Interviewer: The target is a monoamine oxidase from Halobacteriales, possibly just one domain of it. Its sequence is: MSSEKDSQGDEGTDTDGDRTGKGDGSEGGVFEAIEVGDSYRTGGRTITDADVMNFAGVSGDFNHLHTDAERMRETAFGGRIAHGMLVLSAATGLIWQTRDDAEREAVVAFYGIDSLRFVAPVFVDDTIYLVVEVIDTESRDPPVANGVVRYAIDVRNQNEETVLACEILSLLR

The starting design is a 69-residue minibinder: PEFLASLPPELERFRNDPEFQAWVAYILSRKPTEVTMYEILADAQELGISDAEFRVFYEWFVALRRARR

Modelled complex:
């Protein structure tokens, strides 16, 4: 779903500020403008009770860890926790929301996830954000895509503690 | 160890336990992706740290890690 508008015109402007490595589009498409070391921080998203209950419904995962507040109060966690897969899913949404229209249109596929670790729980009403860094690019021959970008993903809570880490691969034009 | 200066009173029984001291020093030296909260919890249970003590411990530990950044 596209929630952001393009910047103002066509040519003659620089690329996006937060993700700029360099370039103005004269060197090729979106993939070619991406450089290893490019990084950014997303906006935040609060993971609510409604999010957890909706995800339980979609996934079929009604484990007491996510659903039974009274029981969880007495555990080492001290409260209900979000599904790890909900946190990952919300993280991918934050990445998408941060991309501009050109980058969104360049995405051929959400290509893969490597090295996924669930590092710490996300409690109901915690806020998460991501730190994202390009750690590798691999050129591919058209016509399908110009290459694969590998992003290091660090999902953090409101206390700046890592709760989930992975690498996401995008196939881009 | 320096981190013991701020040890919460709920955990005082562990202050002079060399296994506890070595364990805390070890996990402070590791990245969160190398030793996750879930491994820390499992270790704590083997050291005899109760669930109630663990909630206090982990808040303290996170604060130590944050202060070292």
């Amino acid at each position: 779903m596209s929630s952001e508008k393009d910047s103002q015109g066509d040519e003659g402007t620089d690329t996006d500020g937060d993700r700029t490595g360099k370039g103005d589009g004269s060197e090729g498409g979106v993939f070619e403008a991406i450089e290893v070391g490019d990084s950014y921080r997303t906006g935040g998203r609060t993971i609510t009770d409604a999010d957890v209950m909706n995800f339980a419904g979609v996934s079929g995962d009604f484990n007491h860890l996510h659903t039974d507040a009274e029981r969880m109060r007495e555990t080492a966690f001290g409260g209900r926790i979000a599904h790890g897969m909900l946190v990952l899913s919300a993280a991918t949404g934050l990445i998408w929301q941060t991309r501009d229209d050109a980058e969104r249109e360049a995405v051929v596929a959400f290509y893969g996830i490597d090295s996924l670790r669930f590092v710490a729980p996300v409690f109901v009403d915690d806020t998460i954000y991501l730190v994202v860094e390009v750690i590798d690019t691999e050129s591919r021959d058209p016509p399908v895509a110009n290459g694969v970008v590998r992003y290091a993903i660090d999902v953090r809570n409101q206390n700046e503690e890592t709760v989930l880490a992975c690498e996401i691969l995008s196939l881009l034009r | 160890p320096e981190f013991l200066a701020s040890l919460p009173p709920e955990l005082e029984r562990f202050r002079n336990d060399p296994e506890f001291q070595a364990w805390v020093a070890y996990i402070l030296s590791r990245k969160p992706t190398e030793v996750t909260m879930y491994e820390i919890l499992a270790d704590a249970q083997e050291l005899g740290i109760s669930d109630a003590e663990f909630r206090v411990f982990y808040e303290w530990f996170v604060a130590l890690r944050r202060a070292r950044r």

Where does it sit?

Designer: Across three target loops: T75 to F77, the largely hydrophobic F118 to P121, and the acidic E160 and E161. The structures and the effects on binding are all computed predictions, with nothing measured.

Interviewer: Is binding preserved in the mutant with R30P and T33V?

Designer: No, it's predicted to be reduced. Both changes lie in a binder loop. Position 30 has no lasting contact either way, and valine loses T33's faint touch on target R117, V119 and A165. Proline may distort the loop, but the two effects can't be separated.

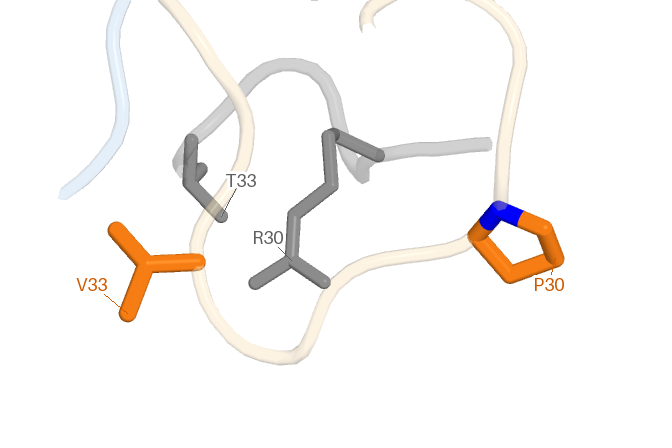
T33V and R30P, with the old binder laid onto the new pose, old side chains gray and new ones orange; target residues, blue in close-ups, are too distant to appear. The close-ups each come from a single predicted structure, whose polar contacts are dashed; some don't hold up in repeat predictions, and the text doesn't count them.

Interviewer: Briefly, R69K and binding?

Designer: Essentially no predicted effect, so the parent sequence, our best design so far, stays. At the binder's tail, lysine keeps the hydrogen bond to target E160's backbone but loses the packing there and the salt bridge with E161. Those contacts seem dispensable here.

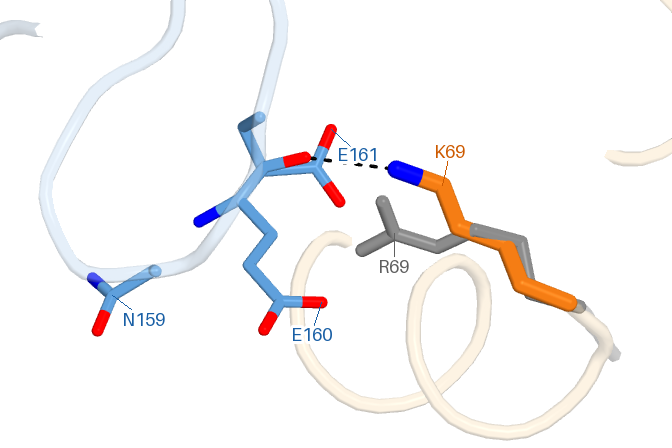
R69K beside target N159, E160 and E161.

Interviewer: Does binding survive P32V with Y38N intact?

Designer: No, it's predicted to weaken sharply. The binder's loop residue P32 only grazes target V119 and T162, whereas Y38, on helix 3, lies against F77 and F118 to P121. The mutant can't be placed reliably on the target. Swapping that large ring for a small polar group is the likelier cause.

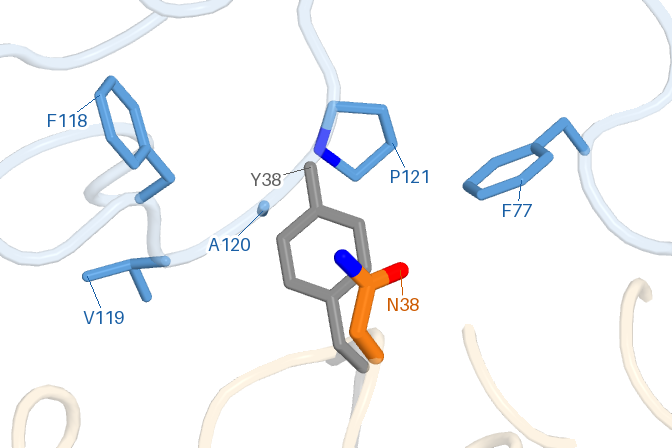
Y38N with target F77 and F118 to P121.

Interviewer: Judge T33V with D43Q: does binding drop?

Designer: No, predicted binding climbs, and both changes enter the parent sequence. Where T33 only brushes the target, V33's backbone hydrogen-bonds to R117. Binder P32 also settles against target T162, and binder R65 against E161. Position 43, on helix 3, has no stable contact before or after. T33V also appears in a losing pair, so its partner seems to matter, and neither change earns sole credit.

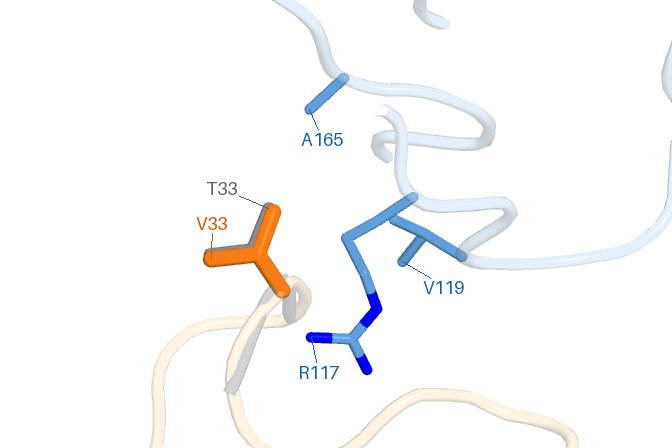
T33V near target R117, V119 and A165.

Interviewer: Is binding better after R55M, or not?

Designer: Not. It's predicted to be far worse. R55, on binder helix 4, rests on target A76 and hydrogen-bonds to the backbone of T75. Methionine touches A76 and F77 but can't donate that bond, and the contacts just gained at binder positions 32, 33 and 65 vanish. The arginine may help position the whole binder.

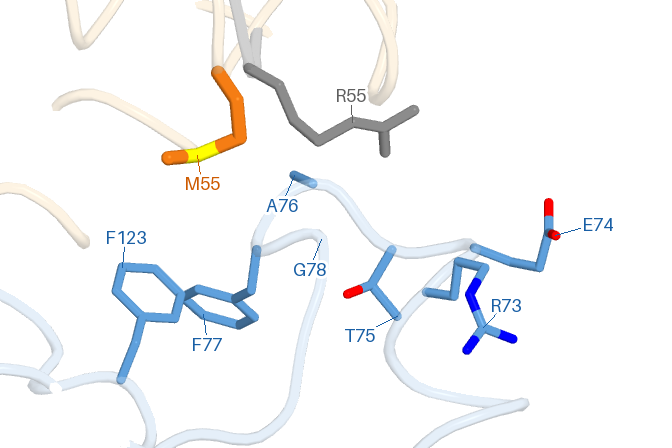
R55M with target R73 to G78 and F123.

Interviewer: Is binding preserved in the R66K mutant?

Designer: Yes, essentially preserved in the prediction, though the change isn't kept. Binder R66, on helix 4, touches and hydrogen-bonds to target N159. The shorter lysine makes no lasting contact, which suggests that link contributes little.

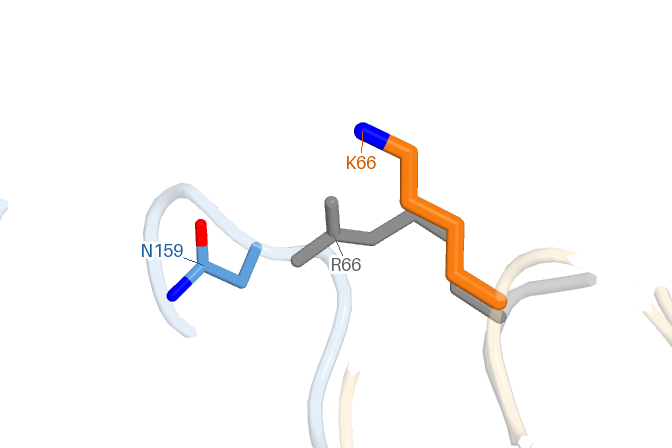
R66K beside target N159.

Interviewer: In short, what does D51A do to binding?

Designer: Impairs it, as modelled. D51, on binder helix 4, sits against target T75 and A76. Alanine reaches only A76, and binder R65 loses its packing against E161. A methyl group is probably too small to cover this part of the loop.

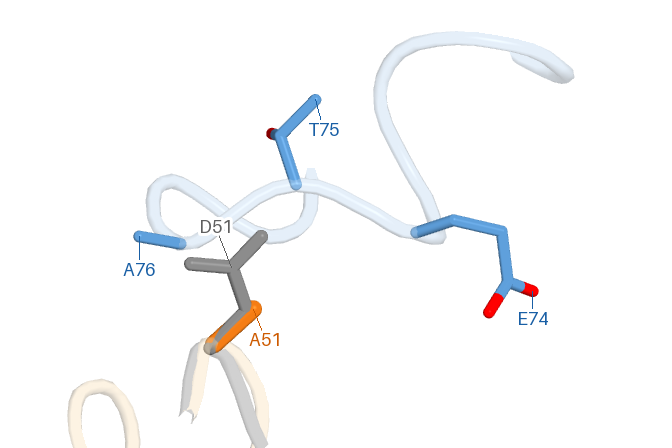
D51A with target E74, T75 and A76.

Interviewer: Does binding come through R66H and R69Y intact?

Designer: No, it's expected to weaken. Histidine loses the hydrogen bond to target N159 and only skims that loop. Tyrosine loses all of binder R69's contacts, including bonds to the N159 and E160 backbones and the E161 salt bridge. Removing two positive charges beside an acidic loop may be the cost.

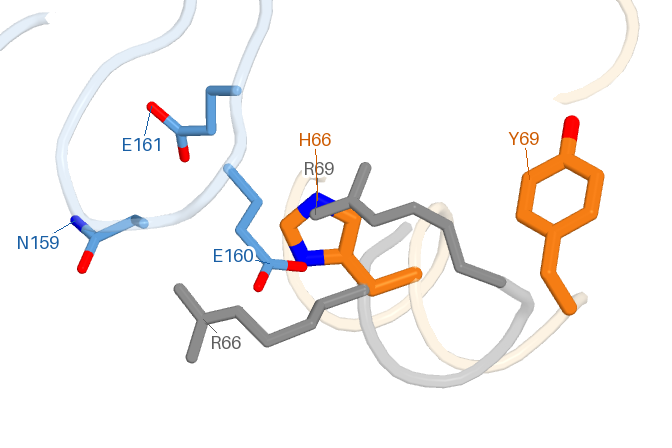
R66H and R69Y near target N159, E160 and E161.

Interviewer: Judge the L41W mutant: does binding drop?

Designer: Yes, predicted binding drops steeply. On binder helix 3, leucine and tryptophan both rest against target A76, so the contacts don't explain it. The much bulkier ring may crowd the interface.

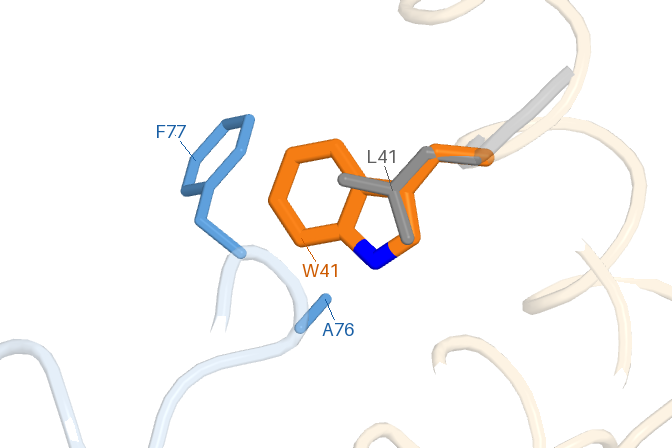
L41W beside target A76 and F77.

Interviewer: Is binding better after R55Y with R69K?

Designer: No, it's computed to be much worse. Tyrosine lies against target F77 and G78, giving up A76 and the bond to T75's backbone, while lysine lets go of the acidic loop. R69K alone is neutral in the starting design, so I suspect position 55, where methionine loses the same bond.

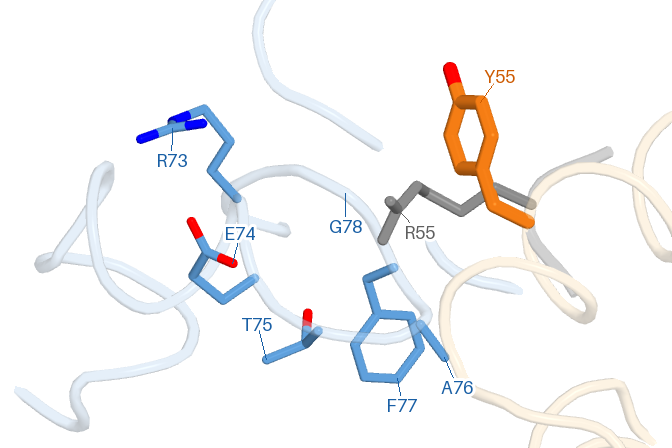
R55Y with target R73 to G78.

Interviewer: Is binding preserved with Y38F and R65Y?

Designer: No, it's greatly reduced in the prediction. Phenylalanine keeps Y38's packing partners, but tyrosine at 65, on helix 4, loses the salt bridge and packing with target E161. Binder P32, V33 and R69 lose contacts too. The missing charge, the missing hydroxyl at 38, or both could be responsible.

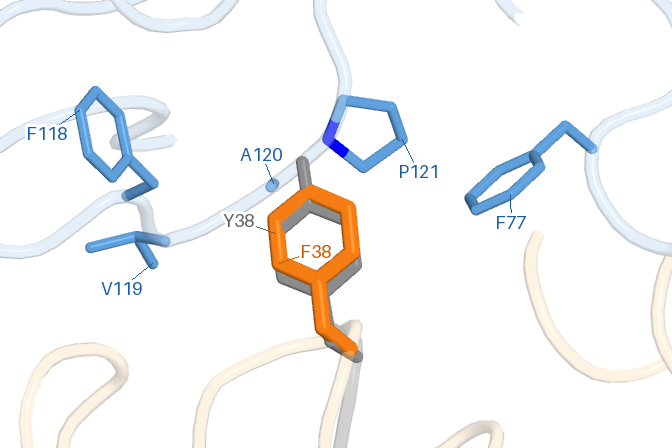
Y38F with target F77 and F118 to P121.

Interviewer: Briefly, Y58R and binding?

Designer: Improves it, by prediction, and it joins the parent sequence. Y58, on binder helix 4, hardly reaches target A120 and E161. Arginine hydrogen-bonds to the backbones of A76 and F77 and lies against F123, so its long reach and donor groups seem to suit exposed carbonyls.

Binder Y38 also gains a bond to target A120's backbone, R55 meets F77, and R66 forms a salt bridge with E160. That apparently outweighs what the binder loses: M37's contact with F77, R65's packing against E161 and R69's salt bridge to it.

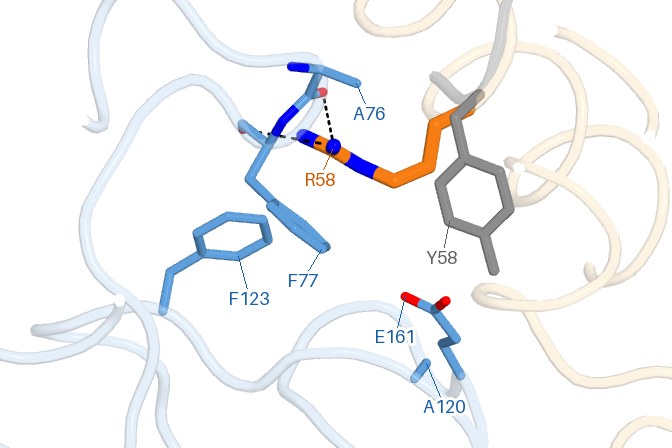
Y58R among target A76, F77, A120, F123 and E161.

Interviewer: Does binding survive D51E with R58E intact?

Designer: No, modelled binding weakens severely. Binder E51 keeps its neighbours and adds a bond to target A76's backbone, but E58 holds no contact. Glutamate can't donate arginine's hydrogen bonds, which points to position 58, although neither change is isolated.

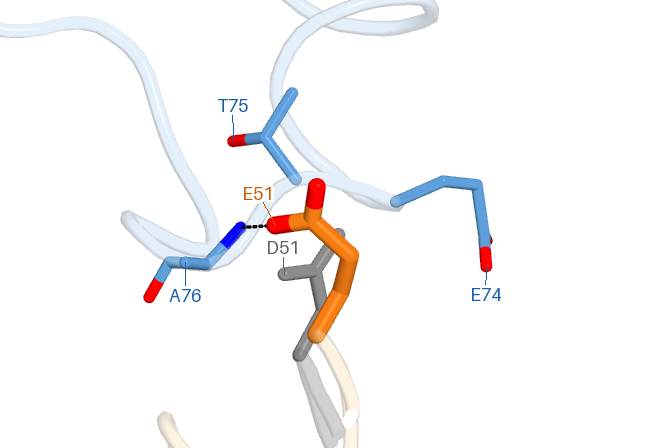
D51E with target E74, T75 and A76.

Interviewer: Your verdict on E59K: does binding drop?

Designer: No, it's predicted to hold steady, and the change isn't kept. Neither side chain engages the target from this helix 4 position, which may be why reversing the charge matters little. Binder R66 gains packing against target E160, while R58 loses its bond to F77.

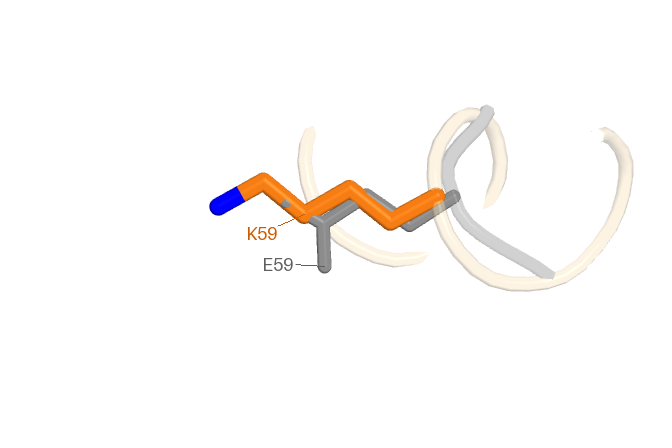
E59K, with no target residue near enough to draw.

Interviewer: Is binding better after R66Y, or not?

Designer: Better, yes, in the prediction, and it enters the parent sequence. Tyrosine trades the salt bridge with target E160 for packing along E160, E161 and T162, plus a bond to T162's backbone. Binder P32 leaves T162, while R69 hydrogen-bonds to it, lies against target R156 and forms a salt bridge with D154. A long ring with a hydroxyl may fit where lysine and histidine, in an earlier parent sequence, find little purchase.

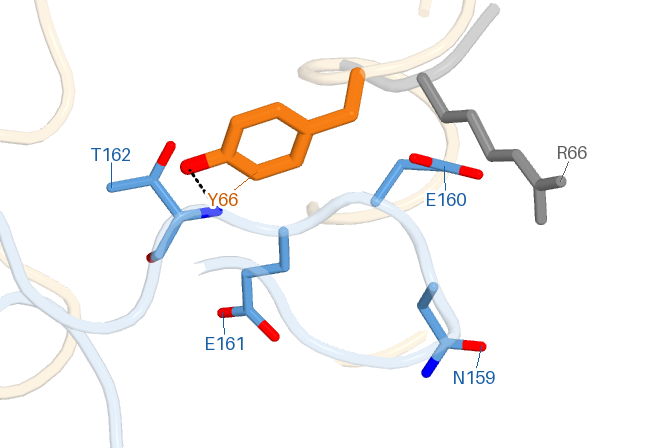
R66Y beside target N159 to T162.

Interviewer: Is binding preserved in the L41V mutant?

Designer: Yes, predicted binding is essentially preserved, and leucine stays. Valine only brushes target A76 and F77, where leucine rests against A76. This position seems to tolerate a smaller side chain far better than tryptophan's bulk.

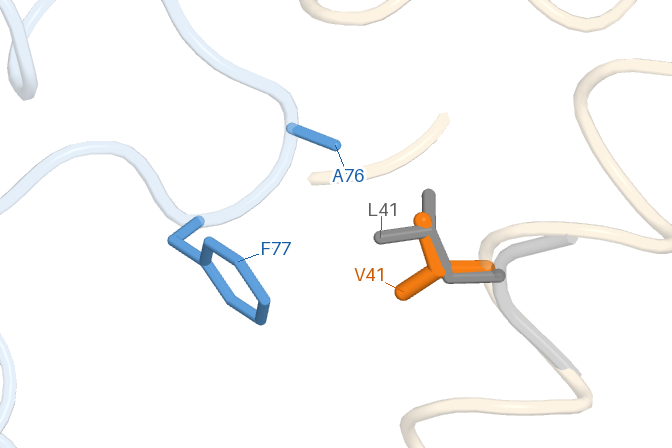
L41V beside target A76 and F77.

Interviewer: Which design comes out best overall?

Designer: The one carrying T33V, D43Q, Y58R and R66Y. It's predicted to bind far better than the start, with a confidently modelled interface: PEFLASLPPELERFRNDPEFQAWVAYILSRKPVEVTMYEILAQAQELGISDAEFRVFREWFVALRYARR

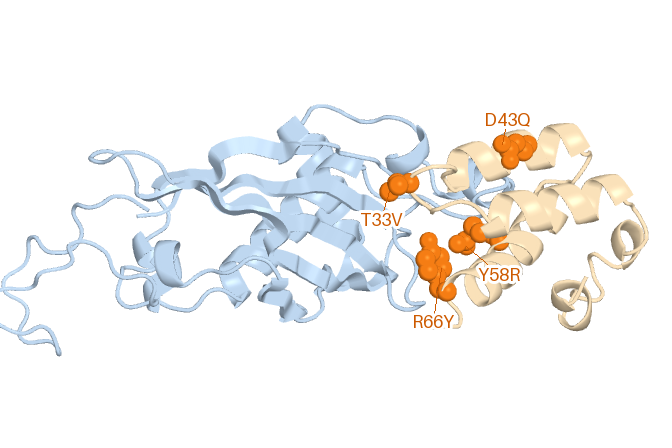
The final complex, with the target pale blue, the binder pale orange and side chains that differ from the start as orange spheres.

Interviewer: So what does this target want from a binder?

Designer: The predictions favor a hydrophobic centre flanked by hydrogen bonds to the target's backbone. Binder T36, M37 and the aromatic Y38 cover the target loop around V119, with M37 pairing to its backbone and V33's backbone bonding to R117.

Around target A76, they favor a modest aliphatic residue at binder position 41, aspartate over alanine at 51, and arginines at 55 and 58. In the final model R55 still bonds to T75, while R58 retains only its packing against F123, so its hydrogen bonds are less certain. At the acidic loop, they favor tyrosine at 66, with R69 reaching target D154.

They argue against bulk at 41 and methionine at 55. With less certainty, because these changes come in pairs, they also disfavor proline at 30, asparagine at 38, tyrosine at 55, glutamate at 58, and removing the positive charge at 65 or 69.